Substitutions in a minibinder against the methyltransferase M.MjaVI

The target was the type II methyltransferase M.MjaVI from Methanocaldococcus jannaschii.

Target sequence: MKVIIVKIWNKINGITLINDDFLNVDLPNESIDLIVTSPPYNVGIDYNQHDDTIPYEEYLDWTKQWLKKALTLLKKDGRLCLNIPLDKNKGGIKPVYADIVKIALDVGFKYQTTIIWNEQNISRRTAWGSFMSASAPYVIAPVETIVVLYKESWKKLSKGESDITKEEFIEWTNGLWTFPGESKKELDIQHHFR

Starting binder sequence: MDIARVIVRTLERLGIPIEEVEEDNSGEEKPEFAPVFLQVDPRGHIISALQAFRAIAREAAAQGEDPRERVERKLRLYVRLLREFVRRR

Modelled complex:
Amino acid sequence: MKVIIVKIWNKINGITLINDDFLNVDLPNESIDLIVTSPPYNVGIDYNQHDDTIPYEEYLDWTKQWLKKALTLLKKDGRLCLNIPLDKNKGGIKPVYADIVKIALDVGFKYQTTIIWNEQNISRRTAWGSFMSASAPYVIAPVETIVVLYKESWKKLSKGESDITKEEFIEWTNGLWTFPGESKKELDIQHHFR
Amino acid sequence: MDIARVIVRTLERLGIPIEEVEEDNSGEEKPEFAPVFLQVDPRGHIISALQAFRAIAREAAAQGEDPRERVERKLRLYVRLLREFVRRR
Repeated sequence: MKVIIVKIWNKINGITLINDDFLNVDLPNESIDLIVTSPPYNVGIDYNQHDDTIPYEEYLDWTKQWLKKALTLLKKDGRLCLNIPLDKNKGGIKPVYADIVKIALDVGFKYQTTIIWNEQNISRRTAWGSFMSASAPYVIAPVETIVVLYKESWKKLSKGESDITKEEFIEWTNGLWTFPGESKKELDIQHHFR
Repeated sequence: MDIARVIVRTLERLGIPIEEVEEDNSGEEKPEFAPVFLQVDPRGHIISALQAFRAIAREAAAQGEDPRERVERKLRLYVRLLREFVRRR
């Protein structure tokens, strides 16, 4: 049984959780201000609940379908943010960033920018196999990207208010975001959340 | 792991107010993909697919990371994107 979560609205915000395939979600066209997603990768990762190893071309076709739907759901001044790695780990054989961005442009999105998200957790990931075998060198992808796309207008069509500080504005308009630098703060926050 | 509870608690701690959330009582039949929808005007709401975050949690576990920490980190990223791109004029 699928649960359509009743919209909980107040002036400041509500949260609706939908347990459905995005392609099947019934939302009004041009109703969404921002879509943010970290789409799954076709890398043969065993998720225990399904076989997610499909041919890469089928993965890209599926990606094209949900990007088309995302475009229809966005307001004319709406944005899509894609959080994806630059490549697949273990040698970067599939350039997922480039392929997904190109598909997004082909379906009609306009490109605004790419933000580099440095998690600063690279020291916890190693390429020991590359050290153990000189004939099989590889590097671990060090960062993730957030590709910022928009539908028709990158300027908001309605007047709004900014709730960010001057310091946040200066930092966040730089295209390099560092959460483990905030991860020392984030570790403190994790203790508070626990 | 109760991903819906992790999502709600994390958003509350990040300053996203919550009045009421209906839980999915059907259980999971299979993983599904859905992006997070963020709508911030007075008609606004955040829509998230439980299956997408469950997939994020499973990927973190497969890579030796704390699944709760990974889901929280993605939500922090998403909330920053909301504040950067939806509230600016």

All structures here were predicted, and every binding outcome was computed from their interfaces rather than measured.

The first step changed Q to H at position 39, P to Y at position 42 and L to M at position 77. Once these substitutions were made, the predicted interaction was strengthened. In the binder's second strand, H39 gave up a hydrogen bond to the backbone of target S31 and only grazed L34, while loop residue Y42 found no lasting partner. In the third helix, M77 stayed against target N83, W117 and I146 but left W177 and F179. The pose shifted, and these contacts did not explain the gain. This variant became the parent sequence.

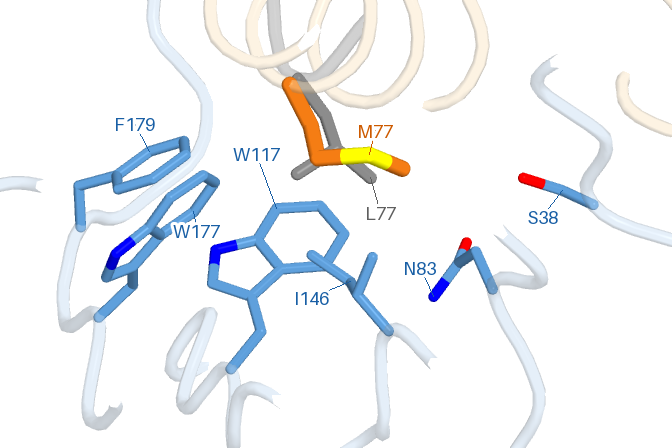
L to M at position 77, old side chain gray and new orange, with target S38, N83, W117, I146, W177 and F179 in blue. These views use one predicted model apiece and draw its polar contacts as dashes; the text counts only contacts that most of the models share.

The next step combined E to W at position 19, I to L at position 46 and R to T at position 76. Benchmarked against the parent sequence, the variant ranked about equally for predicted binding. Binder W19 gave an idle loop position contacts with target W9, N10 and I12, L46 remained peripheral, and T76 kept target F179 while exchanging E182 for E186. Losses elsewhere, including the salt bridge from binder R88 to target D163, may have offset the new packing. The parent sequence was kept.

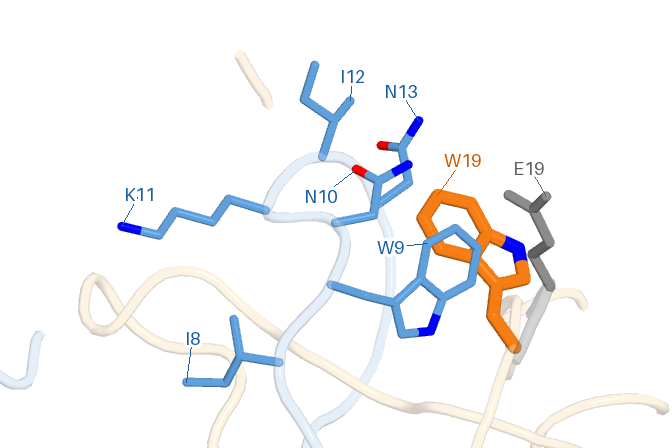
E to W at position 19, with target residues I8 through N13.

Changing P to G at position 35 made the binder neither tighter nor looser in the predictions. The loop proline had brushed target P40; glycine, which is more flexible and has a free backbone NH, formed a backbone hydrogen bond with target D20. The whole binder sat differently, so this was more than a local exchange. Glycine was not retained.

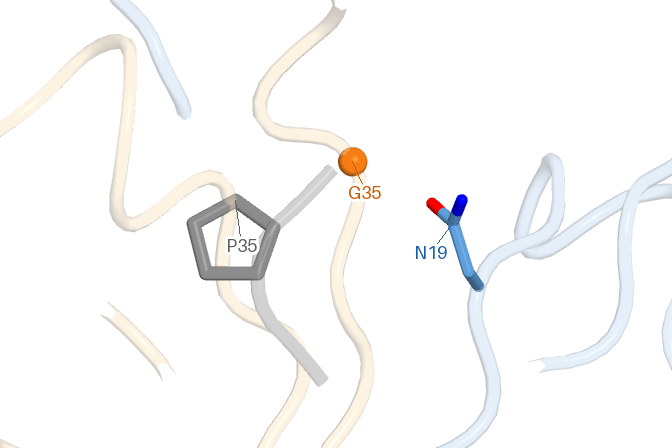
P to G at position 35, with target N19 and the old binder laid onto the new pose.

The binder bearing F to V at position 33, R to L at position 43 and F to Y at position 85 was predicted to underperform the parent sequence. Binder V33 reached target Y47, Q49 and H50, and L43 met target F193. Y85 kept the phenylalanine's partners, adding target W154 and a backbone hydrogen bond to R79. These added contacts arose in a different pose and did not account for the decline. All three substitutions were dropped.

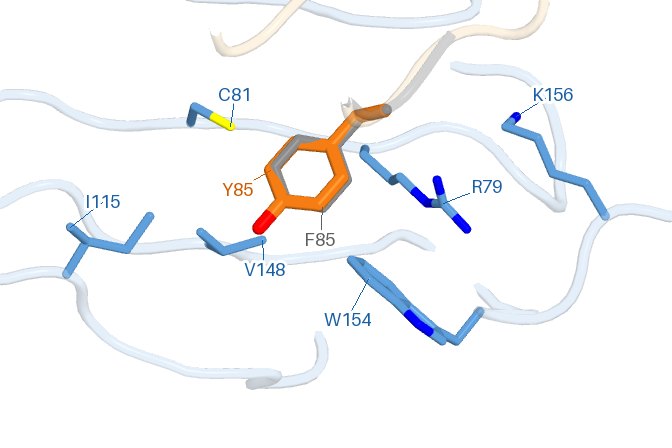
F to Y at position 85, with target R79, C81, I115, V148, W154 and K156.

The next mutant carried L to I at position 82; predicted binding was slightly diminished. Both side chains rested against target L34 from the third helix. Isoleucine branches close to the backbone and generally suits helices less well, which may explain the small cost, although the pose also shifted and binder R73 left target W117. Leucine stayed.

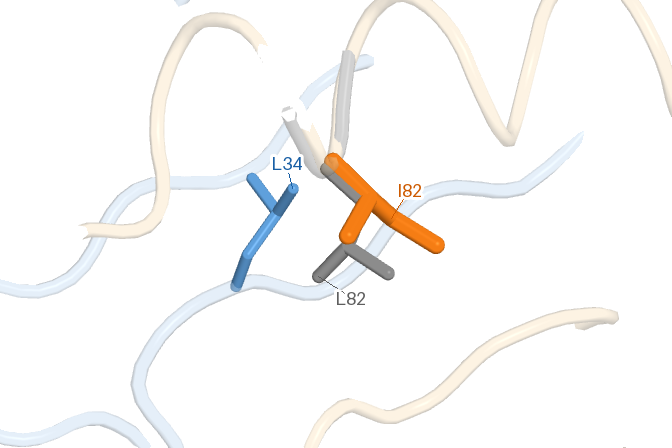
L to I at position 82, with target L34.

Once M was returned to L at position 77, the modelled interaction was preserved at about the level of the parent sequence. Leucine regained target W177 and F179, while elsewhere binder L50 left target L17 and binder R88 lost its salt bridge. This largely hydrophobic pocket appeared to accept either side chain, and the parent sequence kept methionine.

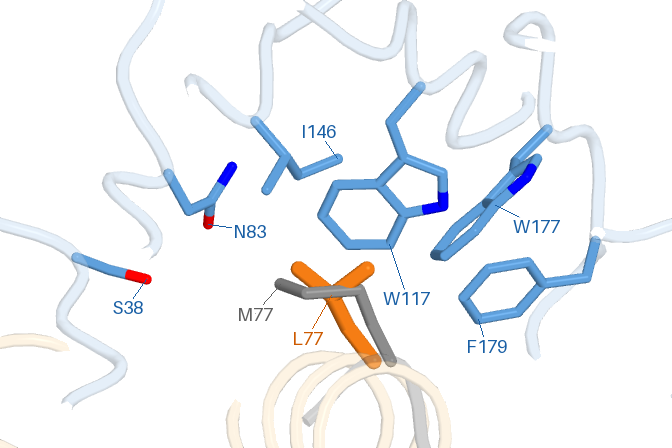
M to L at position 77, with target S38, N83, W117, I146, W177 and F179.

Compared with the parent sequence, the variant with D to P at position 24 ranked about equally for computed binding. This first-strand position moved from target I4 to W9 and N19, but binder L50 lost its hold on target L17 and N19. The shifted pose seemed to trade one patch of packing for another, and proline was not carried forward.

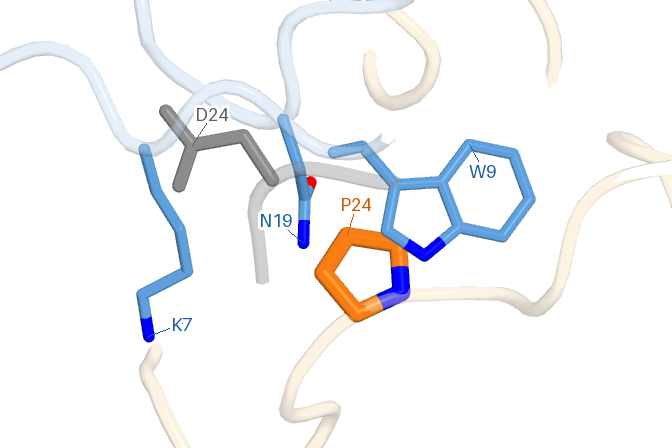
D to P at position 24, with target K7, W9 and N19 and the old binder laid onto the new pose.

Together, S to E at position 26, D to S at position 41 and R to M at position 80 were expected to make a looser binder. Position 26 had no stable contact before or after, and S41 removed a negative charge near target D33, ordinarily a relief. M80 stayed on target W172 and W177 but exchanged F179 for P180 and G181. Arginine can lie along aromatic rings and may have suited that cluster better, though its effect was not isolated. The set was discarded.

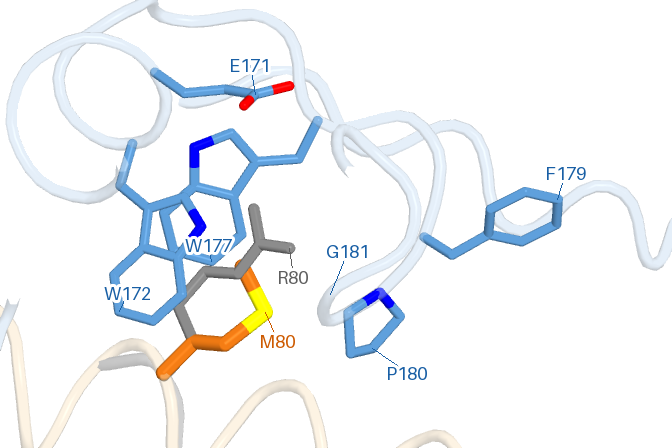
R to M at position 80, with target E171, W172, W177, F179, P180 and G181.

The binder with D to F at position 24, I to L at position 47 and Y to K at position 78 underperformed the parent sequence in the predictions. F24 lay against target V3 and I5, with a backbone hydrogen bond to V3, and L47 bonded to the backbone of target D21. K78 kept the tyrosine's contacts with target V36 and S38. Putting a charge beside that valine may have been costly, but the contacts singled out no cause. None of the three was kept.

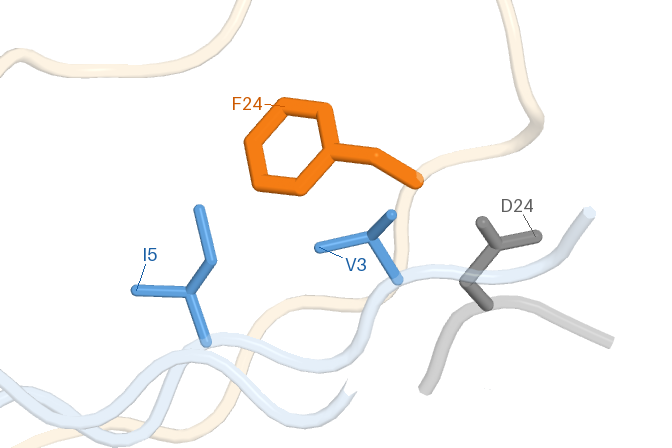
D to F at position 24, with target V3 and I5 and the old binder laid onto the new pose.

Another mutant combined S to R at position 26, H to A at position 39 and Q to Y at position 51; predicted binding was preserved. R26 only skimmed the target, while A39 made a backbone hydrogen bond with target V36. In the second helix, Y51 traded a hydrogen bond to target N19 for one to the backbone of V3, and lay against V3, N19 and Y47. The added contacts brought no clear benefit, and the parent sequence stood.

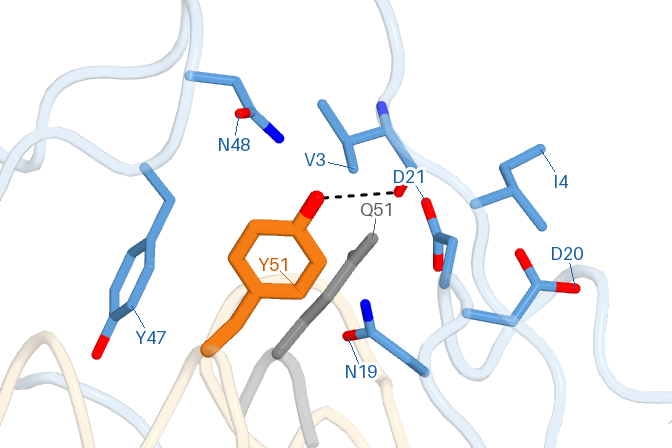
Q to Y at position 51, with target V3, I4, N19, D20, D21, Y47 and N48.

Once D was changed to I at position 24, the predicted interaction was strengthened. Aspartate had touched target I4; isoleucine instead sat against T16 and formed backbone hydrogen bonds with L17 and N19. Binder E19 also bonded to target N13, so this stretch of binder now paired along a target strand. Isoleucine favors extended backbones and, unlike the proline tried earlier, keeps its backbone NH, which plausibly supported the pairing. This variant became the parent sequence.

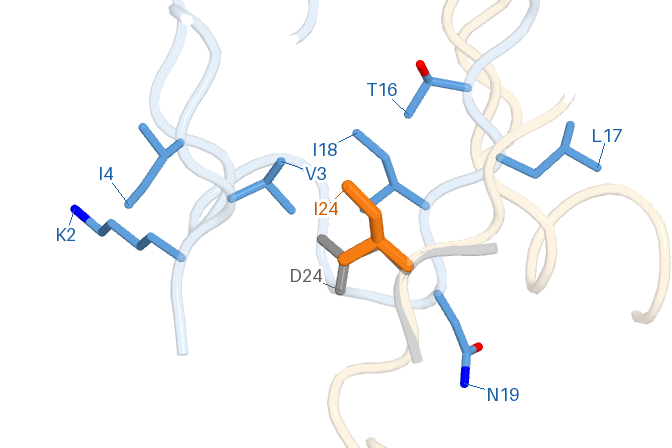
D to I at position 24, with target K2 through I4 and T16 through N19.

The following step changed H to Q at position 39, Y to P at position 42 and A to Y at position 49. Benchmarked against the parent sequence, it ranked higher for predicted binding. The first two restored starting residues: Q39 exchanged backbone bonds with target D33 and L34 for packing against I32, and P42 grazed target D33 and K75 as tyrosine had. In the third strand, alanine had scarcely reached target I18, whereas Y49 covered I18, F22 and V25. Filling that hydrophobic patch was a plausible contribution, though untested alone. All three were carried forward.

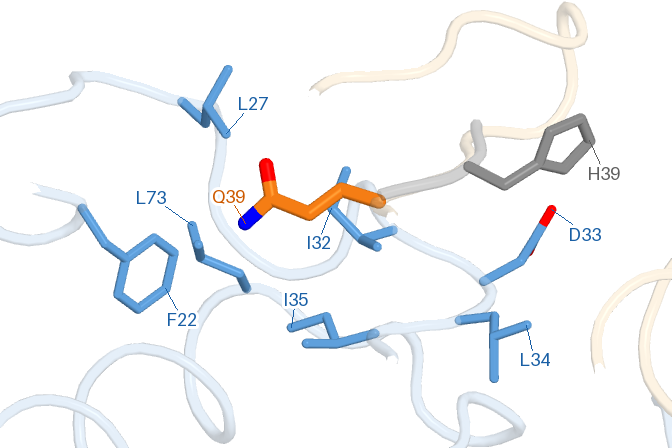
H to Q at position 39, with target F22, L27, I32 through I35, and L73.

Changing I to V at position 46, K to Y at position 74 and F to M at position 85 was predicted to make a looser binder. V46 kept the same backbone bonds with target G14 and T16. Y74 lost lysine's salt bridge to target E144 and hydrogen bond to N83, bonding to E119 instead. M85 still met target R79 and V148 and added L34 and C81, but replaced a rigid ring with a flexible chain. The cost could not be assigned to one substitution, and the parent sequence was retained.

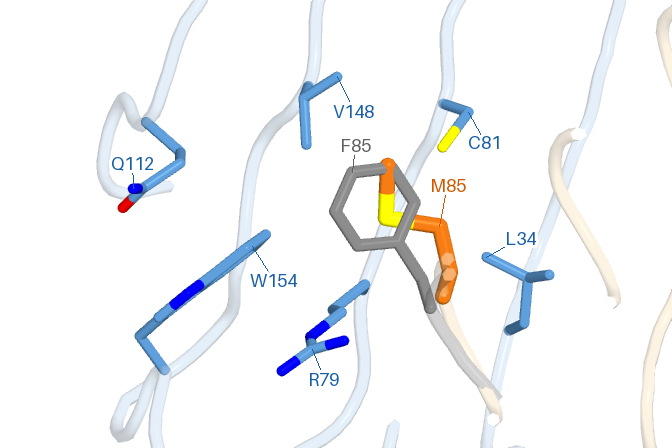
F to M at position 85, with target L34, R79, C81, Q112, V148 and W154.

The binder bearing F to H at position 37, M to L at position 77 and E to L at position 84 outperformed the parent sequence in modelled binding. H37 left target F22 and I35 and hydrogen bonded to the backbones of V36 and S38. L77 added target W177. Glutamate at position 84 had hardly reached target W172 and T173, whereas leucine settled against W172 and W177, a sensible match for those nonpolar faces. Since leucine at 77 had been neutral alone in an earlier background, positions 37 and 84 were the likelier contributors. This variant became the parent sequence.

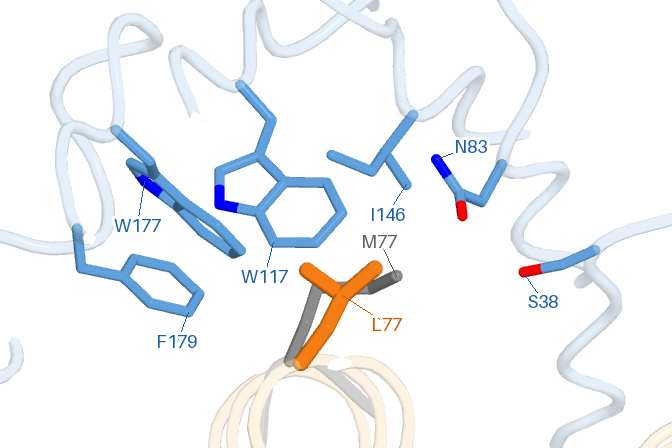
M to L at position 77, among target S38, N83, W117, I146, W177 and F179.

The next mutant carried E to W at position 20, K to V at position 74 and R to Y at position 87; computed binding was preserved. W20 kept the strand pairing and added packing against target W9 and G14, but lost a salt bridge to K11. V74 gave up the bonds to target N83 and E144, while Y87 spread further along the target loop from K156 to E161. Either the new packing compensated or the lost polar bonds mattered little. These substitutions were not adopted.

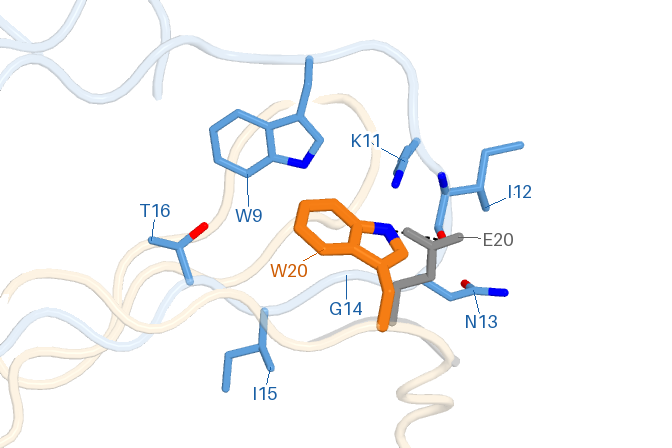
E to W at position 20, with target W9 and K11 through T16.

The best design was therefore the parent sequence that entered that step. It differed from the start by I24, H37, Y49 and L84, ranked far higher for predicted binding, and had a confidently modelled interface.

Best binder sequence: MDIARVIVRTLERLGIPIEEVEEINSGEEKPEFAPVHLQVDPRGHIISYLQAFRAIAREAAAQGEDPRERVERKLRLYVRLLRLFVRRR

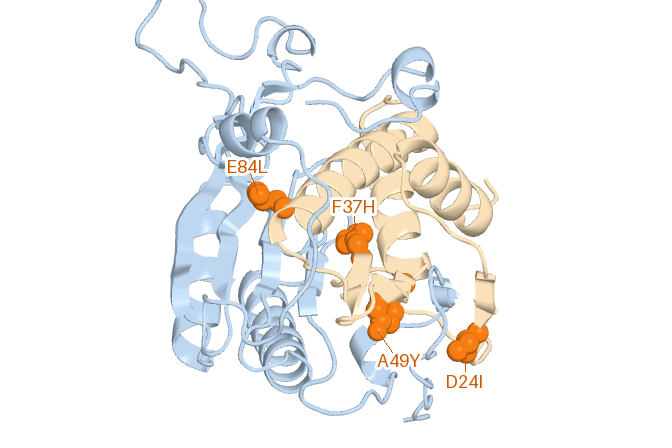
The whole final complex, target pale blue and binder pale orange, with side chains that differ from the start as orange spheres.

Overall, the predictions favored a binder that paired its backbone with the target's strands. Binder positions 19 to 24 and 46 to 50 followed target N13 to N19, and positions 37 to 40 followed target D33 to V36. Strand-forming isoleucine at 24 was the only gain isolated by a single substitution. A hydrogen-bonding histidine at 37 and a large aromatic at 49, over target I18, F22 and V25, were favored within combinations.

The third helix carried much of the remaining interface. The favored design placed leucines at 77, 81 and 84 and arginine at 80 around target W177, with methionine tolerated at 77. It kept aromatic residues at 78 and 85 and set R83 against target D163 and E168. Binder K74 paired with target E144 but was replaceable in one combination. The predictions mildly disfavored isoleucine at 82, and gave reason for caution with tyrosine at 74, lysine at 78, methionine at 80 and replacements for F85, each tested only in a group. Extra contacts alone were a poor guide to predicted binding, especially when the pose moved.